# Side-chain replacements in a minibinder for an autophagy-related protein

The target was an autophagy-related protein from a viral metagenome. Its binding site spanned a strand (V57 to V61), neighboring loops and helical surface, combining nonpolar side chains with numerous lysines.

Target sequence: MPQKSSSSSYKNTTTFEERLQKSTKMTSLYPDRIPVIVEMSSSSASYNTYIASSHKVKYLVPYDITMGQFIKILRDKVKIEPVTALFFFINNKLFPIITPIGDIYKEHRDEDGFLYIEFCEESTFG

Starting 63-residue minibinder: EEEIYVLEKTPNGIYLLKVREVPDPDLGGYKKVTDPKYLYEDENGEPRIIPAEEFEELLKKQQ

Here is the predicted structure of the unmutated complex.
């Protein structure tokens, strides 16, 4: 079966079985949480600087946390200048900030069990 | 080095807990190391994250 190349750094450096085992272990330890991977888009202007850092960060998010609440947390963790607009995508879609993460996970989780969130800088939109 | 963060929603706000997985050979499980931070709503009702020490200083100013 032909496989599409992935833009995800985590997917490119791990096997599917490794990721599935990891997500399963995380949800076994925290059954009321969603395992989430957050990565900068390779099309972002800051990508080369960001990827040069060795960061392996995973989140376990309650189902009723909204996208807007989670974005506020992520902006603090990624330490990008506050004036820089960031856009957060799941499966190449934007979601309203009031959308609960659990609603997104039900339809947009990856086959490996993780929810993948990708972000990029405003200049990427042109 | 892997970092895992657990978000905890409470009536007082959203806590961000940094957890390290440390094997426990006697129990076969994991030990947690936590460094809580608070998500604190501002007067406009918008959530924000502040470090635990900043939150404690805000509480002192109320006295």

All structures and outcomes here were model predictions, and experiments might show something different.

Initially, the binder's first strand paired with the target's strand through backbone hydrogen bonds from binder E3, Y5 and L7. Its second strand laid I14 and L16 against the helix carrying target I73. Each candidate was compared with the parent sequence, meaning the best design up to that point, and every replacement was made in the binder.

## 1. L7K and E21D

With L7K and E21D, predicted binding deteriorated sharply relative to the parent sequence. Binder L7 had packed against target V61, F70 and I73, while binder E21, on the second strand, had formed a salt bridge with target K22. The candidate had no reliable pose. Burying a charged lysine among nonpolar groups was a likely cost, although shortening the acid could also have contributed.

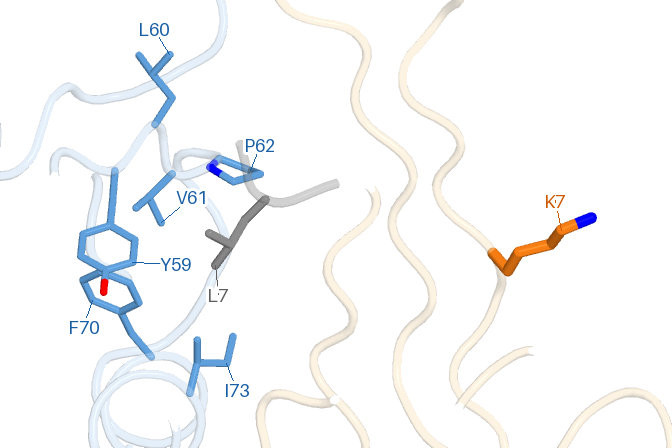
L7K laid onto the parent's pose near target V61, F70 and I73, with the old side chain gray, the new one orange and target residues blue. Here and below, any dashes link polar atoms that lie close in one sampled model; the text follows the consensus of the predictions, so the two can differ.

## 2. V6P and I14V

Upon V6P and I14V, the complex was predicted to form far less readily, and no dependable pose emerged. Binder V6 had touched target Y30 and L60, and binder I14 had covered target I65, Q69 and I73. Proline lacks an amide hydrogen and fits poorly within a strand, so it may have distorted the pairing. Valine also offered less packing surface than isoleucine.

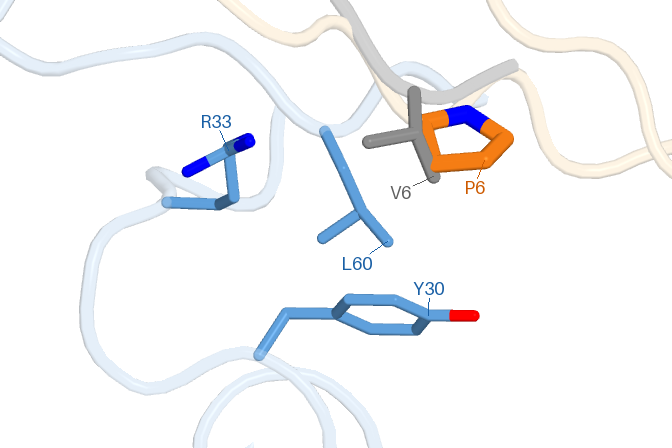
V6P near target Y30, R33 and L60.

## 3. E1W and E3W

The effect of E1W with E3W was unfavorable for predicted binding. At the binder's tip, E1 had only grazed target K56, and W1 found no lasting contact. Binder W3 packed against target V57 and kept the backbone hydrogen bond to K58, but lost the one to K56. The added bulk apparently did not compensate for a looser strand end and less negative charge beside the target's lysines.

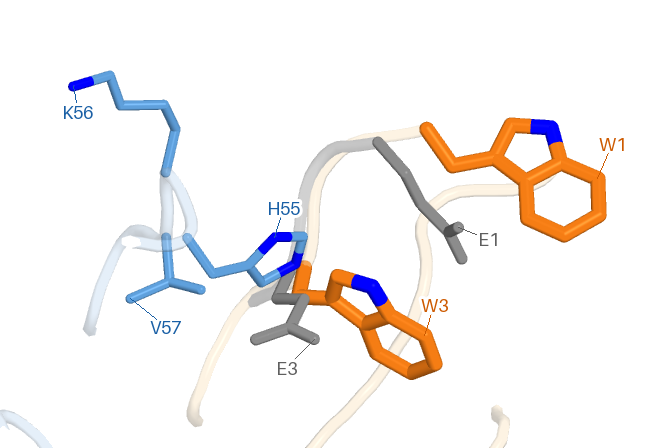
E3W and E1W near target H55, K56 and V57.

## 4. Y5G and L7W

The candidate carrying Y5G and L7W had much lower predicted affinity than the parent sequence. Binder Y5 had lain against target V57, Y59 and K77, also hydrogen bonding to K77. Glycine removed that side chain and made the strand more flexible, while tryptophan may have overfilled the space L7 had occupied. Without a trustworthy pose, neither explanation could be singled out.

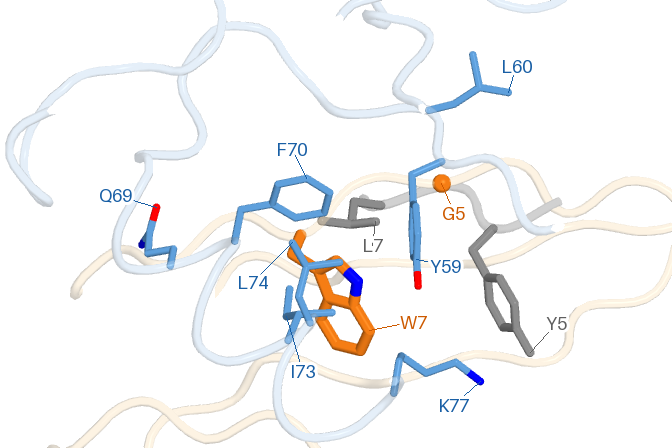
L7W and Y5G laid onto the parent's pose near target Y59, F70, I73 and K77.

## 5. E1W and E2Y

For E1W and E2Y, computed binding deteriorated greatly, leaving no convincing pose. Unlike the loosely engaged E1, binder E2 had formed salt bridges with target K22 and K58. Tyrosine could not supply that charge, which plausibly weakened the hold on the binder's N-terminal loop.

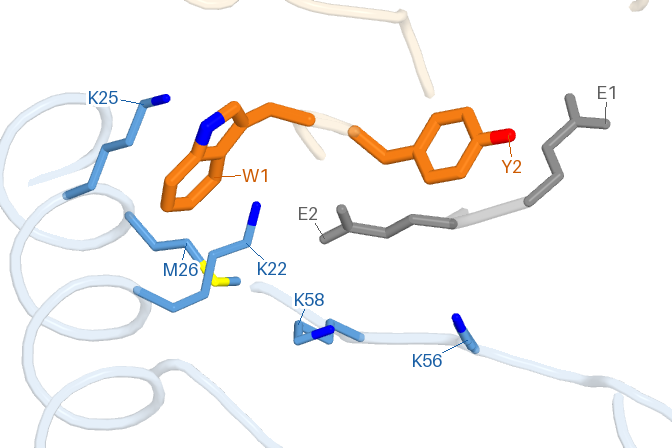
E2Y and E1W laid onto the parent's pose near target K22, K56 and K58.

## 6. E3Q and K9Y

Upon E3Q and K9Y, the modelled complex formed less readily. Binder Q3 preserved the backbone bonds to target K56 and K58 but carried no charge. Further along the strand, binder K9 had formed a salt bridge with target D64 and touched I65. Y9 instead packed against target P62 and D64 and hydrogen bonded to the I65 backbone, while binder I14 lost contact with I65. The new interactions seemingly fell short of replacing the lost charges and packing.

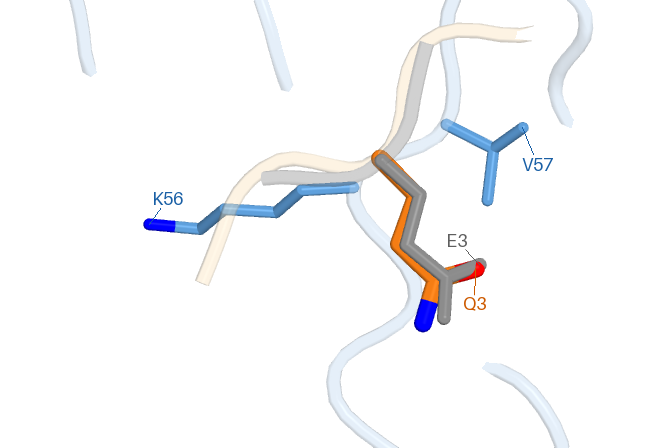
E3Q near target K56 and V57.

## 7. L7I and L16I

Together, L7I and L16I were strongly favorable for predicted binding, and both were carried into a new parent sequence. Binder I7 retained leucine's hydrogen bonds to target R33 and L60 and its packing against V61, F70 and I73, and also reached P62. Binder I16 stayed on target I73 but left K77. Elsewhere, binder L39 met target K72, and binder I4 took over from V6 against target L60.

Isoleucine branches at its beta carbon and favors strands, so it may have steadied both positions while keeping them nonpolar. The gain could not be assigned to either replacement alone.

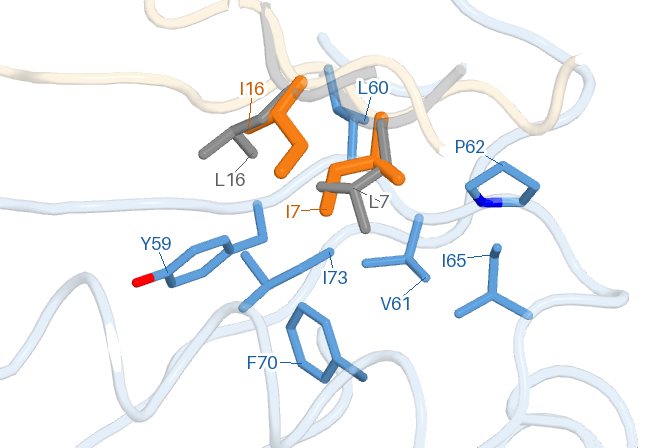
L7I and L16I near target V61, P62, F70 and I73.

## 8. E2Y and E3L

The E2Y and E3L candidate showed decreased predicted affinity relative to the new parent sequence. Binder Y2 gave up the salt bridges to target K22 and K58 and settled on no other partner. Binder L3 touched target V57, as E3 had in this parent, but lost the backbone bond to K56. Uncharged side chains again seemed ill suited to this basic patch.

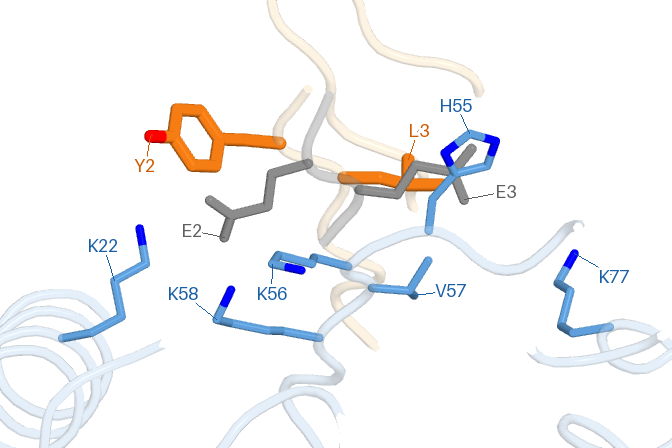
E3L and E2Y near target K22, K56, V57 and K58.

## 9. E3D and V6I

With E3D and V6I, predicted binding improved, and this candidate became the parent sequence. Binder D3 kept the backbone bonds to target K56 and K58, and exchanged packing against V57 for a hydrogen bond to H55. Binder E2 gained packing against target K56, while I6 touched target Y30 as valine had. The shorter acid may have secured the strand end without sacrificing charge, though a contribution from I6 remained possible.

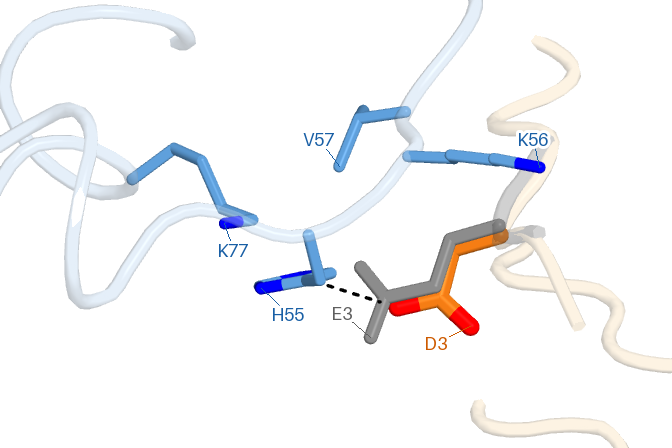
E3D near target H55, K56 and V57.

## 10. I4T and I14T

Upon I4T and I14T, the complex was expected to form much less readily. On the first strand, binder T4 still touched target L60. Binder T14, however, lost isoleucine's packing against target I65 and Q69 and merely brushed I73. Binder K9 also left target I65, and binder L39 left target K72. Threonine kept the beta branch, so its smaller size and polar hydroxyl were the likelier liabilities.

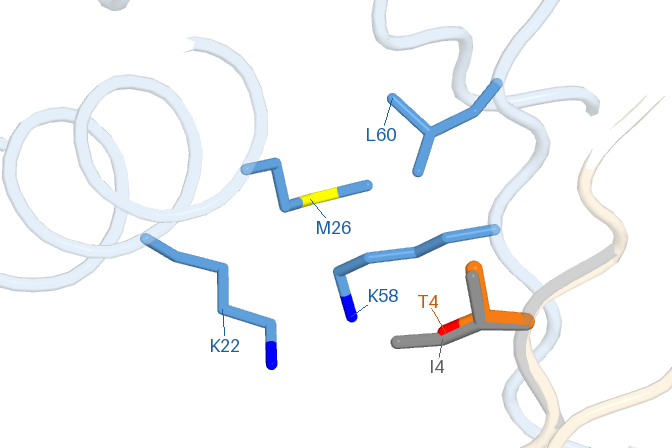
I4T near target K22, M26, K58 and L60.

## 11. D3E and Y5P

The effect of D3E with Y5P was severely unfavorable for computed binding, and no reliable pose was found. Binder D3 had bonded to target H55, but earlier designs had accommodated glutamate there, making proline the stronger suspect. It removed both the aromatic ring and the amide hydrogen from a residue whose backbone had paired with target K58 and L60.

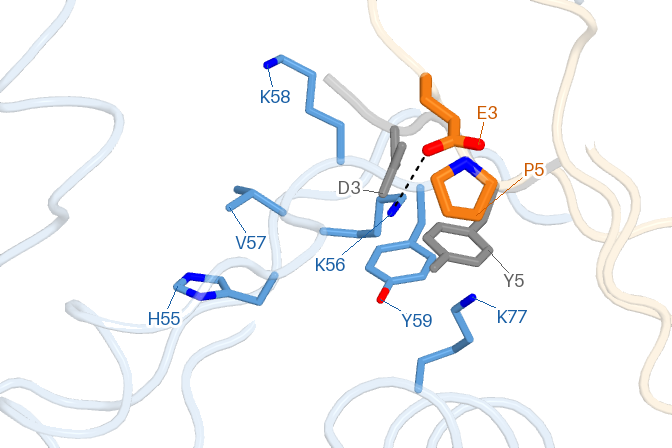
Y5P and D3E near target H55, V57, K58 and Y59.

## 12. I4L and E8R

The I4L and E8R candidate roughly matched the parent sequence in predicted affinity, and the parent was retained. Binder L4 preserved packing against target L60 and added K58. Binder R8, like E8 in this parent, only skimmed target R33 and P62. Such peripheral placement could explain why a charge reversal was tolerated, although opposing effects might have cancelled.

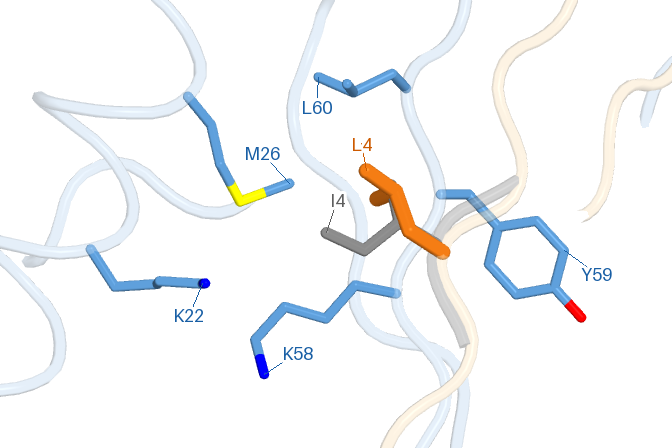
I4L near target K58, Y59 and L60.

## 13. I14V and I16L

For I14V and I16L, predicted binding deteriorated markedly. Binder V14 kept target I65 but no longer reached Q69, and binder L16 still touched target I73. Binder L39 lost target K72. Despite a hydrogen bond from binder Y5 to target K77 and a salt bridge from binder E8 to target R33, the second strand apparently fitted the helix less well. Added polar contacts did not guarantee a better design.

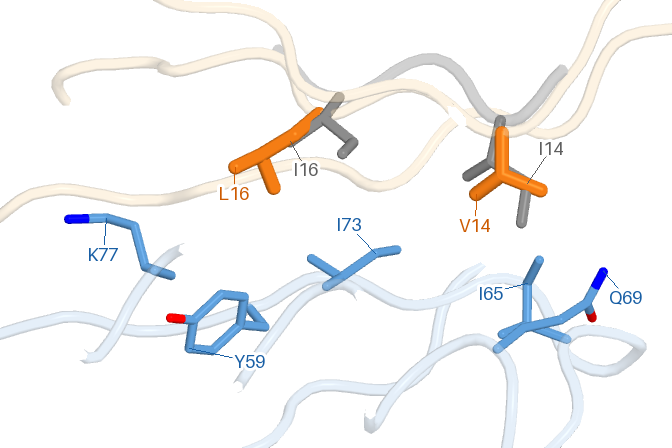
I14V and I16L near target I65, Q69 and I73.

## 14. E2V and E8L

Upon E2V and E8L, the modelled complex formed far less readily. Binder V2 lost the salt bridges to target K22 and K58 and made only glancing contact with K56 and K58. Binder L8 remained at the margin of target R33. Since position 8 had been weakly engaged, the missing acid at position 2 was the more probable cause.

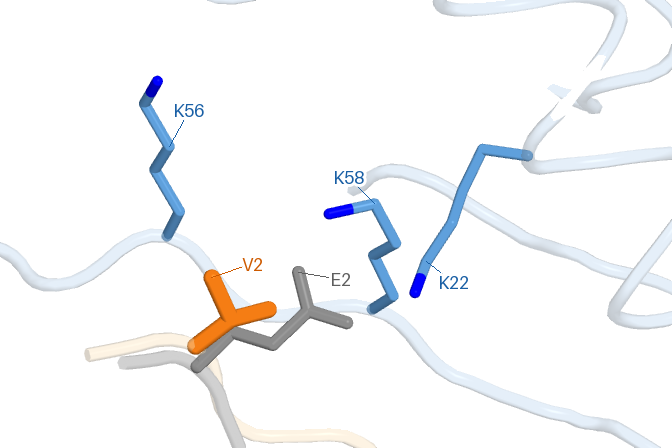
E2V near target K22, K56 and K58.

## 15. D3E and E8Y

The combination of D3E and E8Y was unfavorable for predicted binding, although binder Y8 now packed against target R33, which E8 had scarcely touched. Binder E3 maintained the backbone pairing but lost the hydrogen bond to target H55, and binder E2 lost its packing against target K56. This reversed the contacts gained in candidate 9, supporting aspartate at position 3 without isolating its effect.

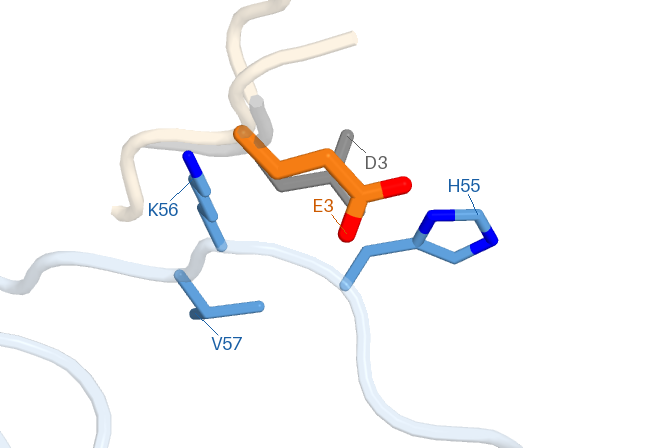
D3E near target H55, K56 and V57.

## 16. E1K and I4M

The candidate with E1K and I4M had lower predicted affinity than the parent sequence. Binder M4 kept isoleucine's contact with target L60. Binder K1 lay loosely beside target H55 and K56, and binder D3 lost its bond to H55. A positive charge near this basic loop may have unsettled the strand end, though methionine's flexibility offered another explanation.

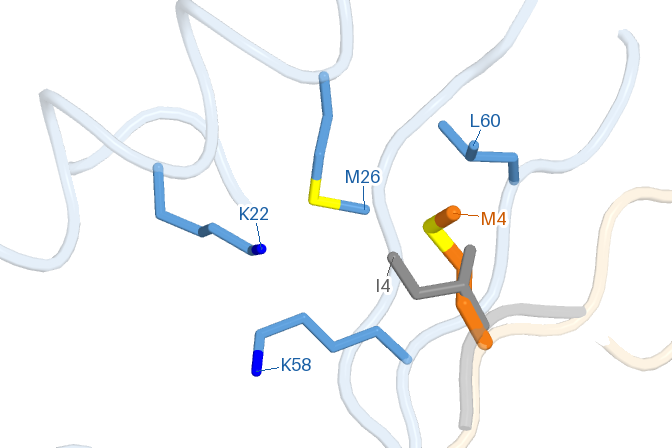
I4M near target K22, M26, K58 and L60.

## 17. L39I and E41Q

With L39I and E41Q, both on the binder's third strand, computed binding deteriorated substantially. Binder L39 had packed against target K72 and I73, whereas I39 touched only I73. Binder E41 had formed a salt bridge with target K72, which neutral Q41 hardly contacted. Losing both nonpolar and ionic contact with this lysine probably accounted for the decline.

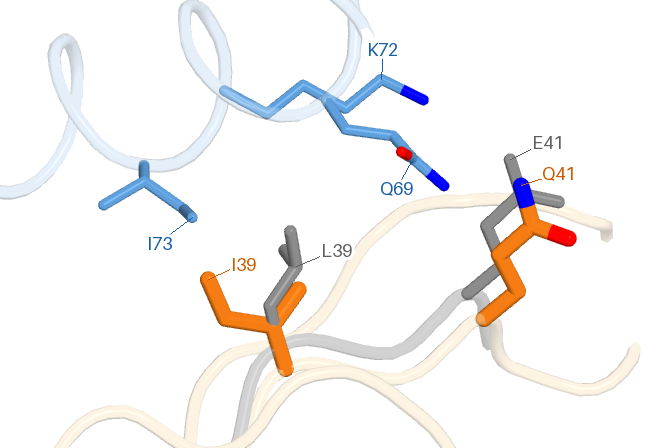
L39I and E41Q near target Q69, K72 and I73.

## The resulting design

Candidate 9 was the best overall, carrying E3D, V6I, L7I and L16I. It had a confidently modelled interface and was predicted to bind far better than the starting design.

Its sequence: EEDIYIIEKTPNGIYILKVREVPDPDLGGYKKVTDPKYLYEDENGEPRIIPAEEFEELLKKQQ

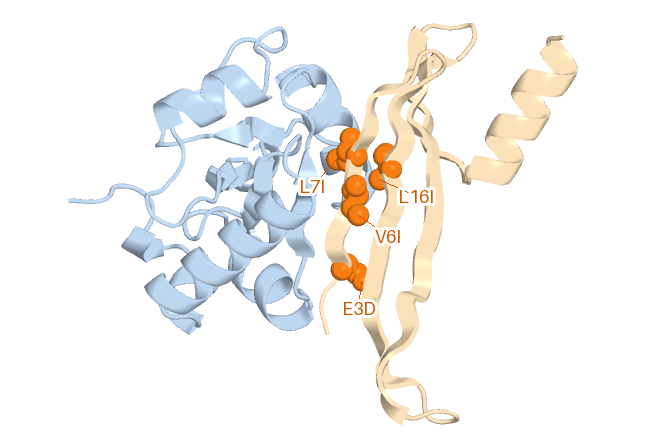
The whole final complex, with the target pale blue, the binder pale orange and side chains that differ from the start as orange spheres.

## What the target asked of a binder

Because replacements came in pairs, preferences at individual positions remained inferences. The predictions favored an unbroken binder strand paired with target K56 to L60, with tyrosine at position 5 against target V57, Y59 and K77. They favored isoleucine at binder position 7 against target V61, P62, F70 and I73, at 14 against I65 and Q69, and at 16 against I73. Nonpolar residues suited binder positions 4 and 6, beside target L60 and Y30, while position 8 appeared less demanding.

Around this core, the predictions favored acids facing the target's basic groups: binder E2 for target K22 and K58, D3 for H55, and E41 for K72, supported by binder L39. They disfavored proline or glycine within the paired strand, charge or great bulk at position 7, smaller side chains at 14, and loss of negative charge at the binder's N-terminal end.